# Substitutions in an antibody Fv against a DivIVA domain-containing protein

The target is a DivIVA domain-containing protein: MDESRRTPDGDIFTPPVVVRPPTRGARPYRRVEIYGRLVGKAYTAEDVAEFIRRAGVDDPDLDDPDLVGWRGGDATVWTAE

The starting Fv, with its heavy chain (HC) and light chain (LC) each numbered sequentially: VH: QVQLVQSGAEVKKPGASVKVSCKGSGYTFTDYLMHWVRQAPGQRLEWIGEIDPEDGETKYNQKFKGRVTLTVDISASTAYMELSSLRSEDTAVYYCARAGGPEKPENLISIWGQGTLVTVSS VL: DVVMTQSPLSLPVTPGEPASISCRSSQSDPYGLLNFLFNWYLQKPGQSPQLLIYGASNRASGVPDRFSGSGSGTDFTLKISRVEAEDVGVYYCMQSIGNSATFGQGTKVEIK

This is the structural model for those sequences.
Amino acid sequence: MDESRRTPDGDIFTPPVVVRPPTRGARPYRRVEIYGRLVGKAYTAEDVAEFIRRAGVDDPDLDDPDLVGWRGGDATVWTAE
Amino acid sequence: QVQLVQSGAEVKKPGASVKVSCKGSGYTFTDYLMHWVRQAPGQRLEWIGEIDPEDGETKYNQKFKGRVTLTVDISASTAYMELSSLRSEDTAVYYCARAGGPEKPENLISIWGQGTLVTVSS
Amino acid sequence: DVVMTQSPLSLPVTPGEPASISCRSSQSDPYGLLNFLFNWYLQKPGQSPQLLIYGASNRASGVPDRFSGSGSGTDFTLKISRVEAEDVGVYYCMQSIGNSATFGQGTKVEIK
Repeated sequence: MDESRRTPDGDIFTPPVVVRPPTRGARPYRRVEIYGRLVGKAYTAEDVAEFIRRAGVDDPDLDDPDLVGWRGGDATVWTAE
Repeated sequence: QVQLVQSGAEVKKPGASVKVSCKGSGYTFTDYLMHWVRQAPGQRLEWIGEIDPEDGETKYNQKFKGRVTLTVDISASTAYMELSSLRSEDTAVYYCARAGGPEKPENLISIWGQGTLVTVSS
Repeated sequence: DVVMTQSPLSLPVTPGEPASISCRSSQSDPYGLLNFLFNWYLQKPGQSPQLLIYGASNRASGVPDRFSGSGSGTDFTLKISRVEAEDVGVYYCMQSIGNSATFGQGTKVEIK
């Protein structure tokens, strides 16, 4: 579901990490953004955790919606239909 | 020996457009974002935008108000920056710069071209 | 827009002395993630910029050990433990967020 959360002021909440939908093709991946900047391609959820660890957040909770926003499928979805 | 080689200096009149080219060599062109940065005489570096050669997706500095267009020609391993409706304050050295690879942040601007001087005068 | 404020803007040094350059970001960072998006560049006279430090503290390939970066949140520092003549030029901090990448004003390091 692509419904964005809202702040108390009614603005669209965007978590600091956003994982884009998987691409189509023989080797699907999900682009990762930190504060809206593309930082790389992830092929697994562990790759997303690694980007966040490299950014300085130890032991990131990928299920925390205040930290990570998943677009086009949650952390278990790594292919496009 | 990654290398970015830009087209030569240009002299333009106000209201014209300029298209600067940037040819990449020594790496797989589609694996890395290409950034564009300019520097007016005596001033700080100013980011113009970026393009992903794989799918053509772009991001632009809002300051340029749709006056800039970034494109690529994958078969020629060449990126282009076109800036329209030129003004005298657009006089600057324009740089292309390649991002870091898959093992490094894609927002990392790491390899720079030699720069292209664009002079806008009446 | 993010504002990057460098201090000092002019830094005359004697070779062999240490140097320190500060950069402050106007972007708040409650998650501690901005380090990843923070870099330092050197532009030597007549040259293109070159990457010195990425992710706030990582030296780029070929950058001598005398250069170090530190900081987190909104305050970042570049240090040169012993300035050499080839270190002259303008140093820029940079941070990218959203559809924006912002360089600081630059710090001109020169031999006095």

All structures here are predictions, and each outcome is inferred from the modelled interface rather than measured.

1. LC Y31, in CDR-L1, rests against target P16, D66 and L67 and hydrogen-bonds to the D66 backbone. What does LC Y31R do? Result: Predicted affinity is about the same, and the starting design remains the incumbent, the best design so far. The arginine still touches target P16 and L67, and trades the D66 contacts for a salt bridge with target D64. Elsewhere, HC L33 meets target L38. The gains and losses may roughly cancel.

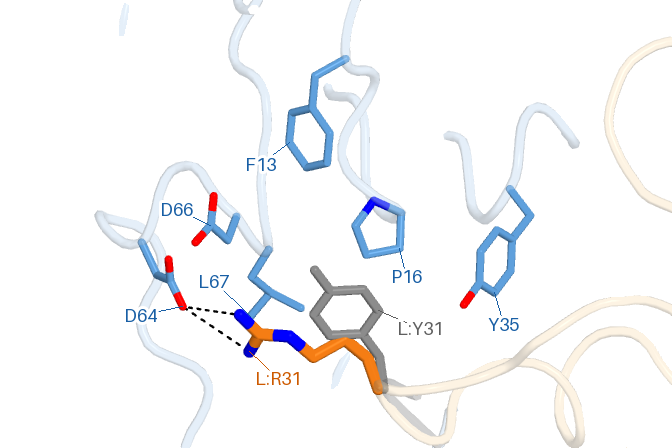
LC Y31R near target P16, D64, D66 and L67, with the old side chain gray, the new one orange and target residues blue. Here and below, any dashes link polar atoms that lie close in one sampled model; a bond that most other predictions lack is treated as absent in the text.

2. In CDR-L1, LC L33 contacts target P16, I34, Y35, A55 and V57, while LC F36 contacts target I34, V39, R54 and A55. How do LC L33Y and LC F36N fare together? Result: The modelled interaction gets weaker, and the pair is dropped. The predicted pose is too uncertain to assign contacts. Tyrosine may crowd this largely hydrophobic patch, and the small, polar asparagine may cover it poorly, but the trial cannot separate the two.

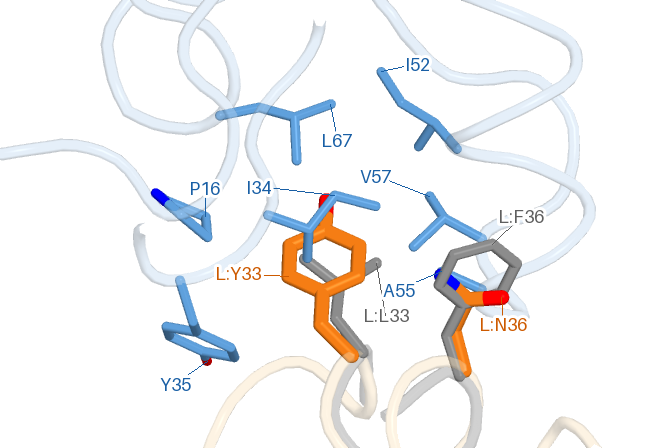
LC L33Y and LC F36N with target P16, I34, Y35, A55 and V57.

3. HC D55, in CDR-H2, has no consistent target contact, and HC N107, in CDR-H3, shares a backbone-to-backbone hydrogen bond with target L38. What follows from HC D55N plus HC N107S? Result: Predicted affinity rises, and this variant becomes the incumbent. HC S107 keeps that bond and adds another to the target L38 backbone. HC N55 only grazes target R31, against which HC E106 now packs. A short hydroxyl side chain plausibly suits the edge of the target strand, although neither substitution is tested alone.

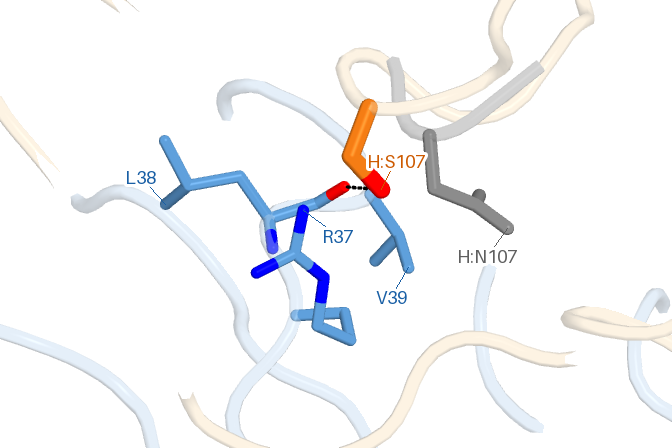
HC N107S beside target R37, L38 and V39.

4. HC S107 now holds the backbone of target L38 through both its main chain and its side chain. What is the effect of HC S107E? Result: The substitution is expected to hurt, so serine stays. The glutamate finds no stable partner. Its neighbor HC E106 loses its salt bridge to target R31 and its packing with R31 and L38, pairing instead with target R54, while HC P105 meets target F51 and R54. The longer, charged side chain seems to displace CDR-H3 from its place along the strand.

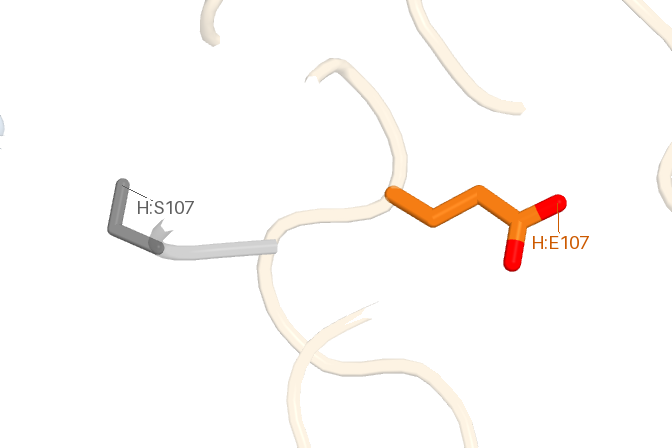
HC S107E, with the old binder laid onto the new pose and no target residue near enough to draw.

5. HC S107 bonds to the target L38 backbone, and LC S96, in CDR-L3, lies against target R37. How does the design respond to HC S107T with LC S96N? Result: Predicted affinity is lower, and neither is kept. The threonine touches target R37 and V39 and retains the main-chain bond to L38, but the side-chain bond is gone. LC N96 still contacts target R37. Packing is lost between LC L37 and target R37 and between HC E106 and target R31, though LC D29 gains some with target Y35. Added bulk at either position could be responsible.

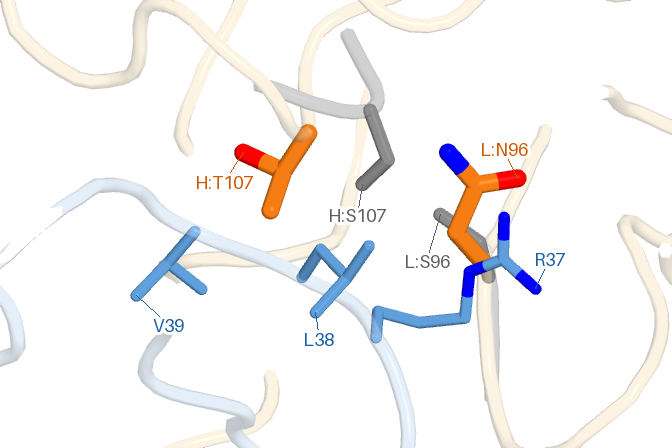
HC S107T and LC S96N with target R37, L38 and V39.

6. Within CDR-L1, LC P30 just brushes target Y35, and LC L37 sits against target I34, Y35 and R37. What happens with LC P30L and LC L37I? Result: Predicted affinity falls sharply, and the incumbent stands. No reliable pose emerges, so the new contacts are unknown. Removing proline's backbone constraint or adding isoleucine's branch near the backbone could each reshape the loop, even though both new residues are hydrophobic.

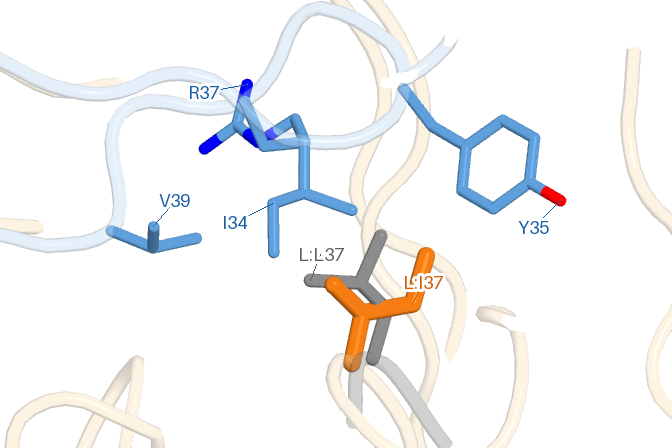
LC L37I with target I34, Y35, R37 and V39.

7. LC L33 nestles among target P16, I34, Y35, A55 and V57. What comes of exchanging it for its isomer, in LC L33I? Result: The calculation disfavors the substitution, and leucine is retained. Isoleucine reaches the same target residues, and HC E106 gains a main-chain hydrogen bond with target L38, so the contacts do not explain the decline. Leucine's shape may simply fit this patch more comfortably.

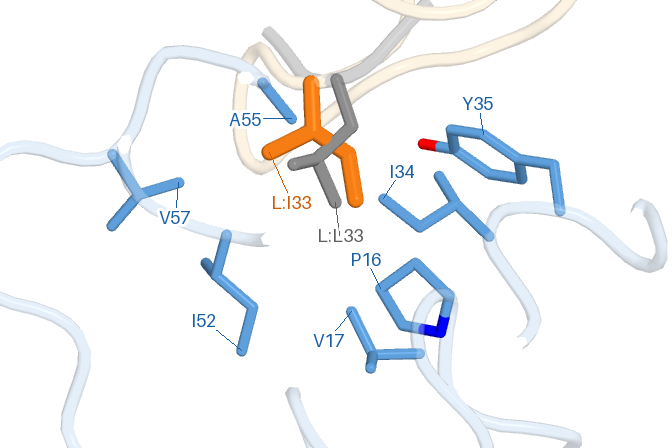
LC L33I among target P16, I34, Y35, A55 and V57.

8. HC L33, in CDR-H1, leans on target L38. How does HC L33H compare with the incumbent? Result: The modelled interaction is essentially unchanged, and the substitution is not adopted. The histidine makes no lasting contact. Salt bridges from HC D52 to target R31 and HC E57 to target R20 disappear, as does the hydrogen bond from HC K59 to target G36. New bridges join HC E103 to target K41 and HC E106 to target R37, and these may make up for the losses.

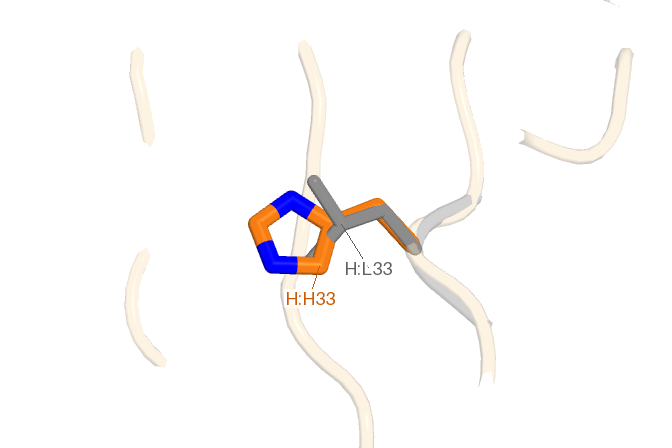
HC L33H, with the old binder superimposed on the new pose and no target residue within drawing range.

9. The ring of LC F36 covers target I34, V39, R54 and A55, where strand and helix residues come together. What does LC F36Y do? Result: Predicted affinity is higher, and the substitution joins the incumbent. Tyrosine stays against target V39, R54 and A55 but leaves I34. No new hydrogen bond appears, so the contacts offer no clear cause. One possibility is that a ring with a polar tip suits a site that mixes nonpolar side chains with an arginine.

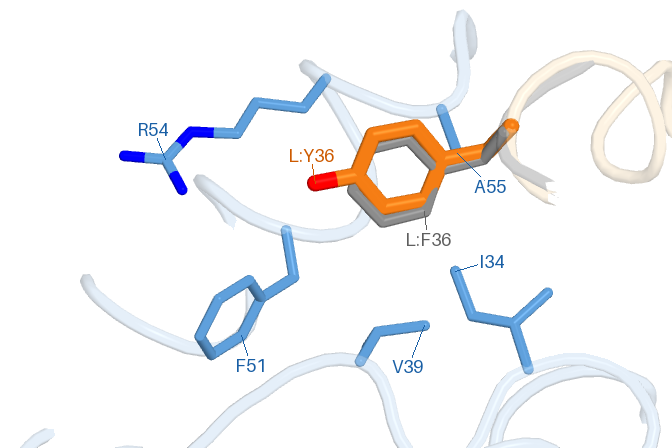
LC F36Y with target I34, V39, F51, R54 and A55.

10. HC A99 lies at the start of CDR-H3 and makes no persistent contact with the target. What is the outcome of HC A99G? Result: The modelled interaction gets stronger, and glycine is carried forward. It makes no persistent contact either, but HC S107 now packs against target R37. The effect is probably indirect: removing a methyl group and freeing the backbone may let the loop settle against the target strand.

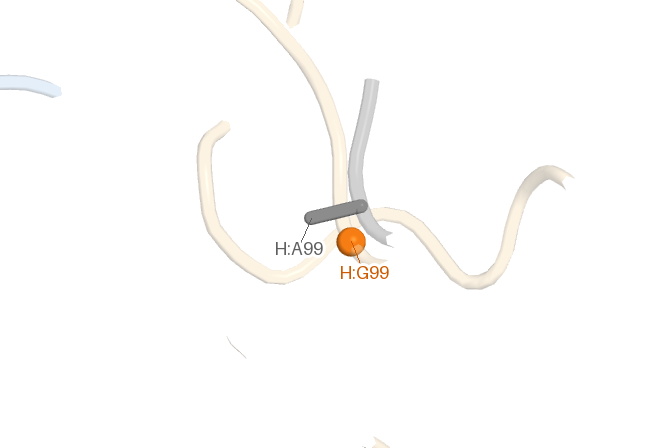
HC A99G, with no target residue close enough to be shown.

11. HC S107 packs against target R37 and L38 and bonds to the L38 backbone. In CDR-L3, the backbone of LC G98 hydrogen-bonds to target Y35 and R37. What do HC S107V and LC G98E do together? Result: The pair is strongly disfavored by the calculation and is discarded. The valine has no steady hold on the target, and LC E98 keeps only the bond to target Y35. HC E106 gives up its target R31 salt bridge and L38 contacts for a bridge to R54. The resemblance to trial 4 suggests a displaced CDR-H3, but either substitution could contribute.

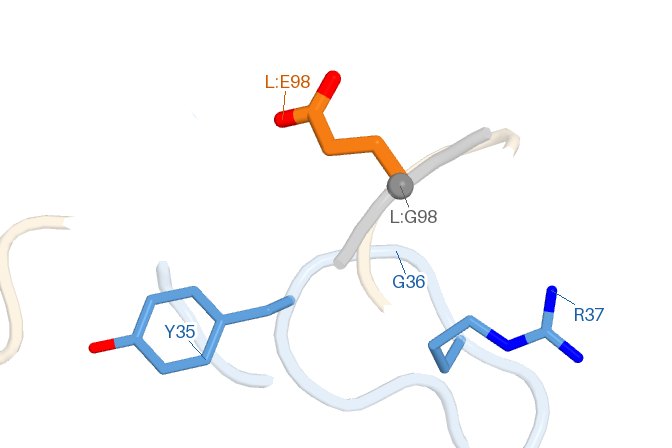
LC G98E next to target Y35, G36 and R37.

12. In the incumbent, LC L37 contacts target I34 and R37. How does LC L37Y fare? Result: Predicted affinity is far lower, so leucine remains. Tyrosine keeps both contacts, reaches target V39 and hydrogen-bonds to the I34 backbone. Nearby, LC Y31 trades target L67 for Y35, and LC Y36 picks up target I34. The added contacts do not account for the result, though the larger ring may force CDR-L1 into a less comfortable arrangement.

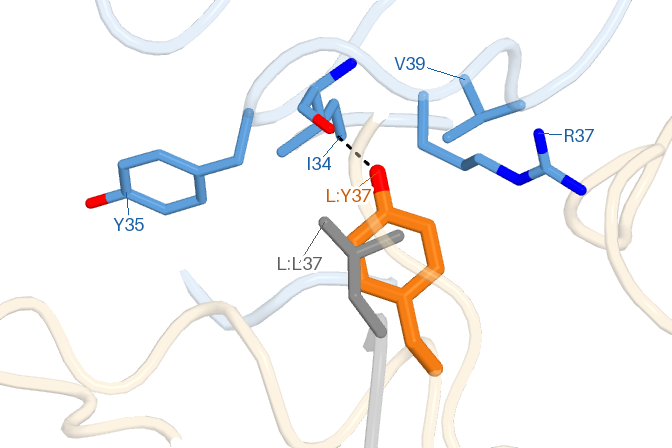
LC L37Y against target I34, Y35, R37 and V39.

13. HC S107 lies against target R37 and L38, with hydrogen bonds to the L38 backbone. What is the effect of HC S107D? Result: Predicted affinity falls, leaving the incumbent in place. Aspartate preserves these contacts and adds a salt bridge with target R37, so the contacts alone give no reason for the loss. Partly burying a carboxylate may cost more than the bridge returns, especially as HC E50 already pairs with that arginine.

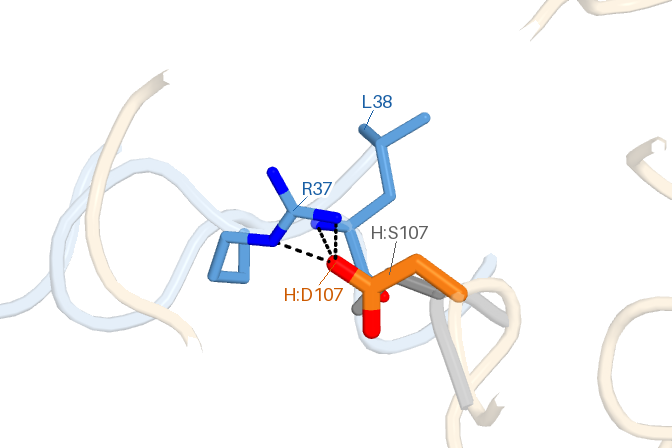
HC S107D beside target R37 and L38.

14. HC P105, in CDR-H3, rests on target V39. What happens with HC P105I? Result: Predicted affinity holds about level, and the incumbent keeps its proline. Isoleucine also rests on target V39. LC Y36 gains contact with target I34, while HC E106 loses its main-chain bond to target L38. Either nonpolar side chain appears able to supply the packing at this position.

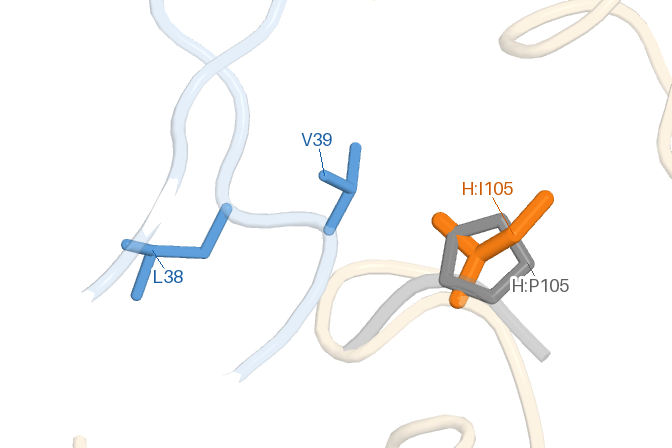
HC P105I with target L38 and V39.

15. HC E106, in CDR-H3, lies along target R31, L38, V39 and G40, with a salt bridge to R31 and a main-chain hydrogen bond to L38. What does HC E106G do? Result: The modelled interaction gets much weaker, and the substitution is rejected. Glycine retains only the main-chain bond, and HC S107 loses its side-chain bond to target L38. The glutamate likely provides charge pairing and packing at once, while also helping to position its neighbor.

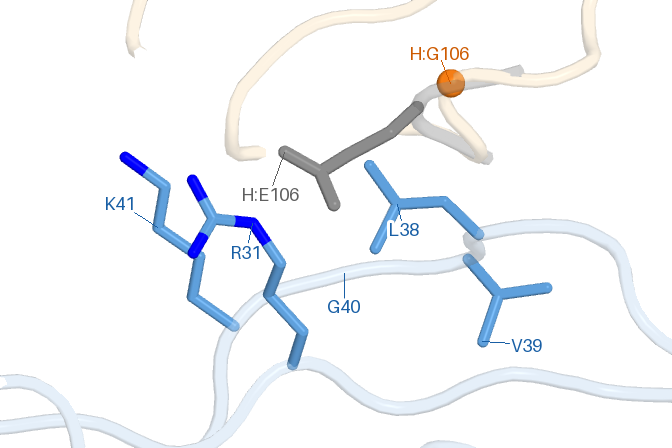
HC E106G with target R31, L38, V39, G40 and K41.

16. HC H35, in CDR-H1, makes only glancing contact with target R37, as HC N55 does with target R31. How do HC H35W and HC N55Y fare as a pair? Result: Together they are expected to hurt, and the incumbent is unchanged. Tryptophan still only skims target R37, and tyrosine finds no regular partner. HC L33 leaves target L38, and HC D52 and HC E57 lose their salt bridges to target R31 and R20, respectively. HC E103 gains a bridge to target K41, and HC E106 packs against target R37. A similar exchange is neutral in trial 8, so the penalty may instead come from accommodating one or both large rings.

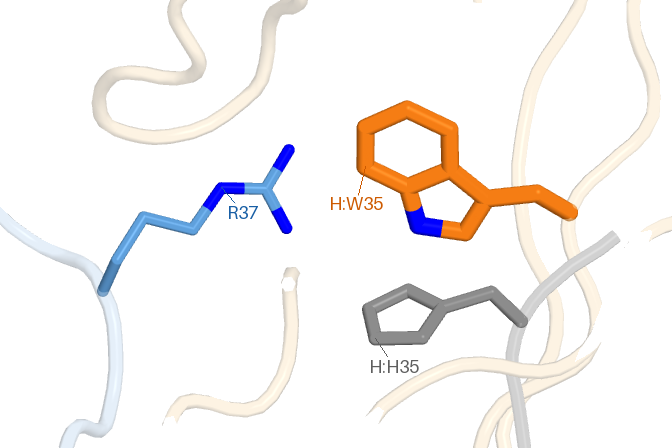
HC H35W near target R37.

The best design overall carries HC D55N, HC A99G, HC N107S and LC F36Y, and its predicted affinity is far higher than that of the start. Its interface is modelled with confidence, and its sequence is: VH: QVQLVQSGAEVKKPGASVKVSCKGSGYTFTDYLMHWVRQAPGQRLEWIGEIDPENGETKYNQKFKGRVTLTVDISASTAYMELSSLRSEDTAVYYCARGGGPEKPESLISIWGQGTLVTVSS VL: DVVMTQSPLSLPVTPGEPASISCRSSQSDPYGLLNYLFNWYLQKPGQSPQLLIYGASNRASGVPDRFSGSGSGTDFTLKISRVEAEDVGVYYCMQSIGNSATFGQGTKVEIK

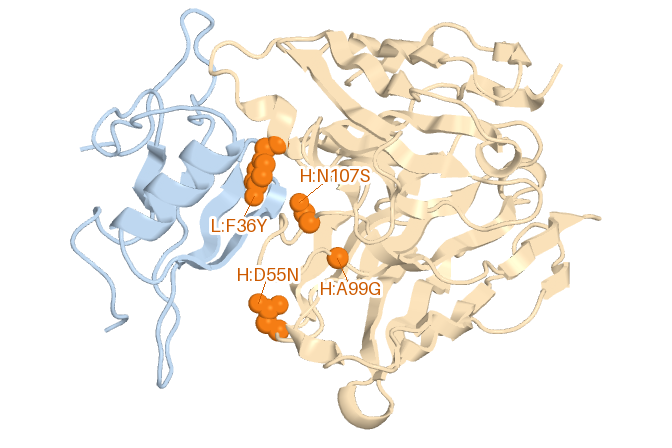
The whole final complex, with the target pale blue, the binder pale orange and the side chains that differ from the start as orange spheres.

Against this target, the predictions favor a CDR-H3 that runs along the strand from target R37 to G40. They favor glutamate at HC 106, which packs there and pairs with target R31, and a small, neutral serine at HC 107, which bonds to the target L38 backbone. Glycine is preferred to alanine at HC 99, while HC 105 accepts proline or isoleucine. In the final model, acidic HC E50, D52, E54 and E57 meet target R37, R31, K41 and R20, respectively, although none of these binder residues is tested directly.

On the light chain, the predictions favor leucines at LC 33 and LC 37 around target I34, and tyrosine at LC 36 against target V39, R54 and A55. LC 31 tolerates tyrosine or arginine, and LC G98 offers backbone hydrogen bonds to target Y35 and R37. The calculations argue against removing the HC 106 side chain, placing an acid at HC 107, changing the branching at LC 33 or putting a bulky ring at LC 37. An extra salt bridge or hydrogen bond does not by itself raise predicted affinity here, where the size and shape of the side chain seem to matter at least as much.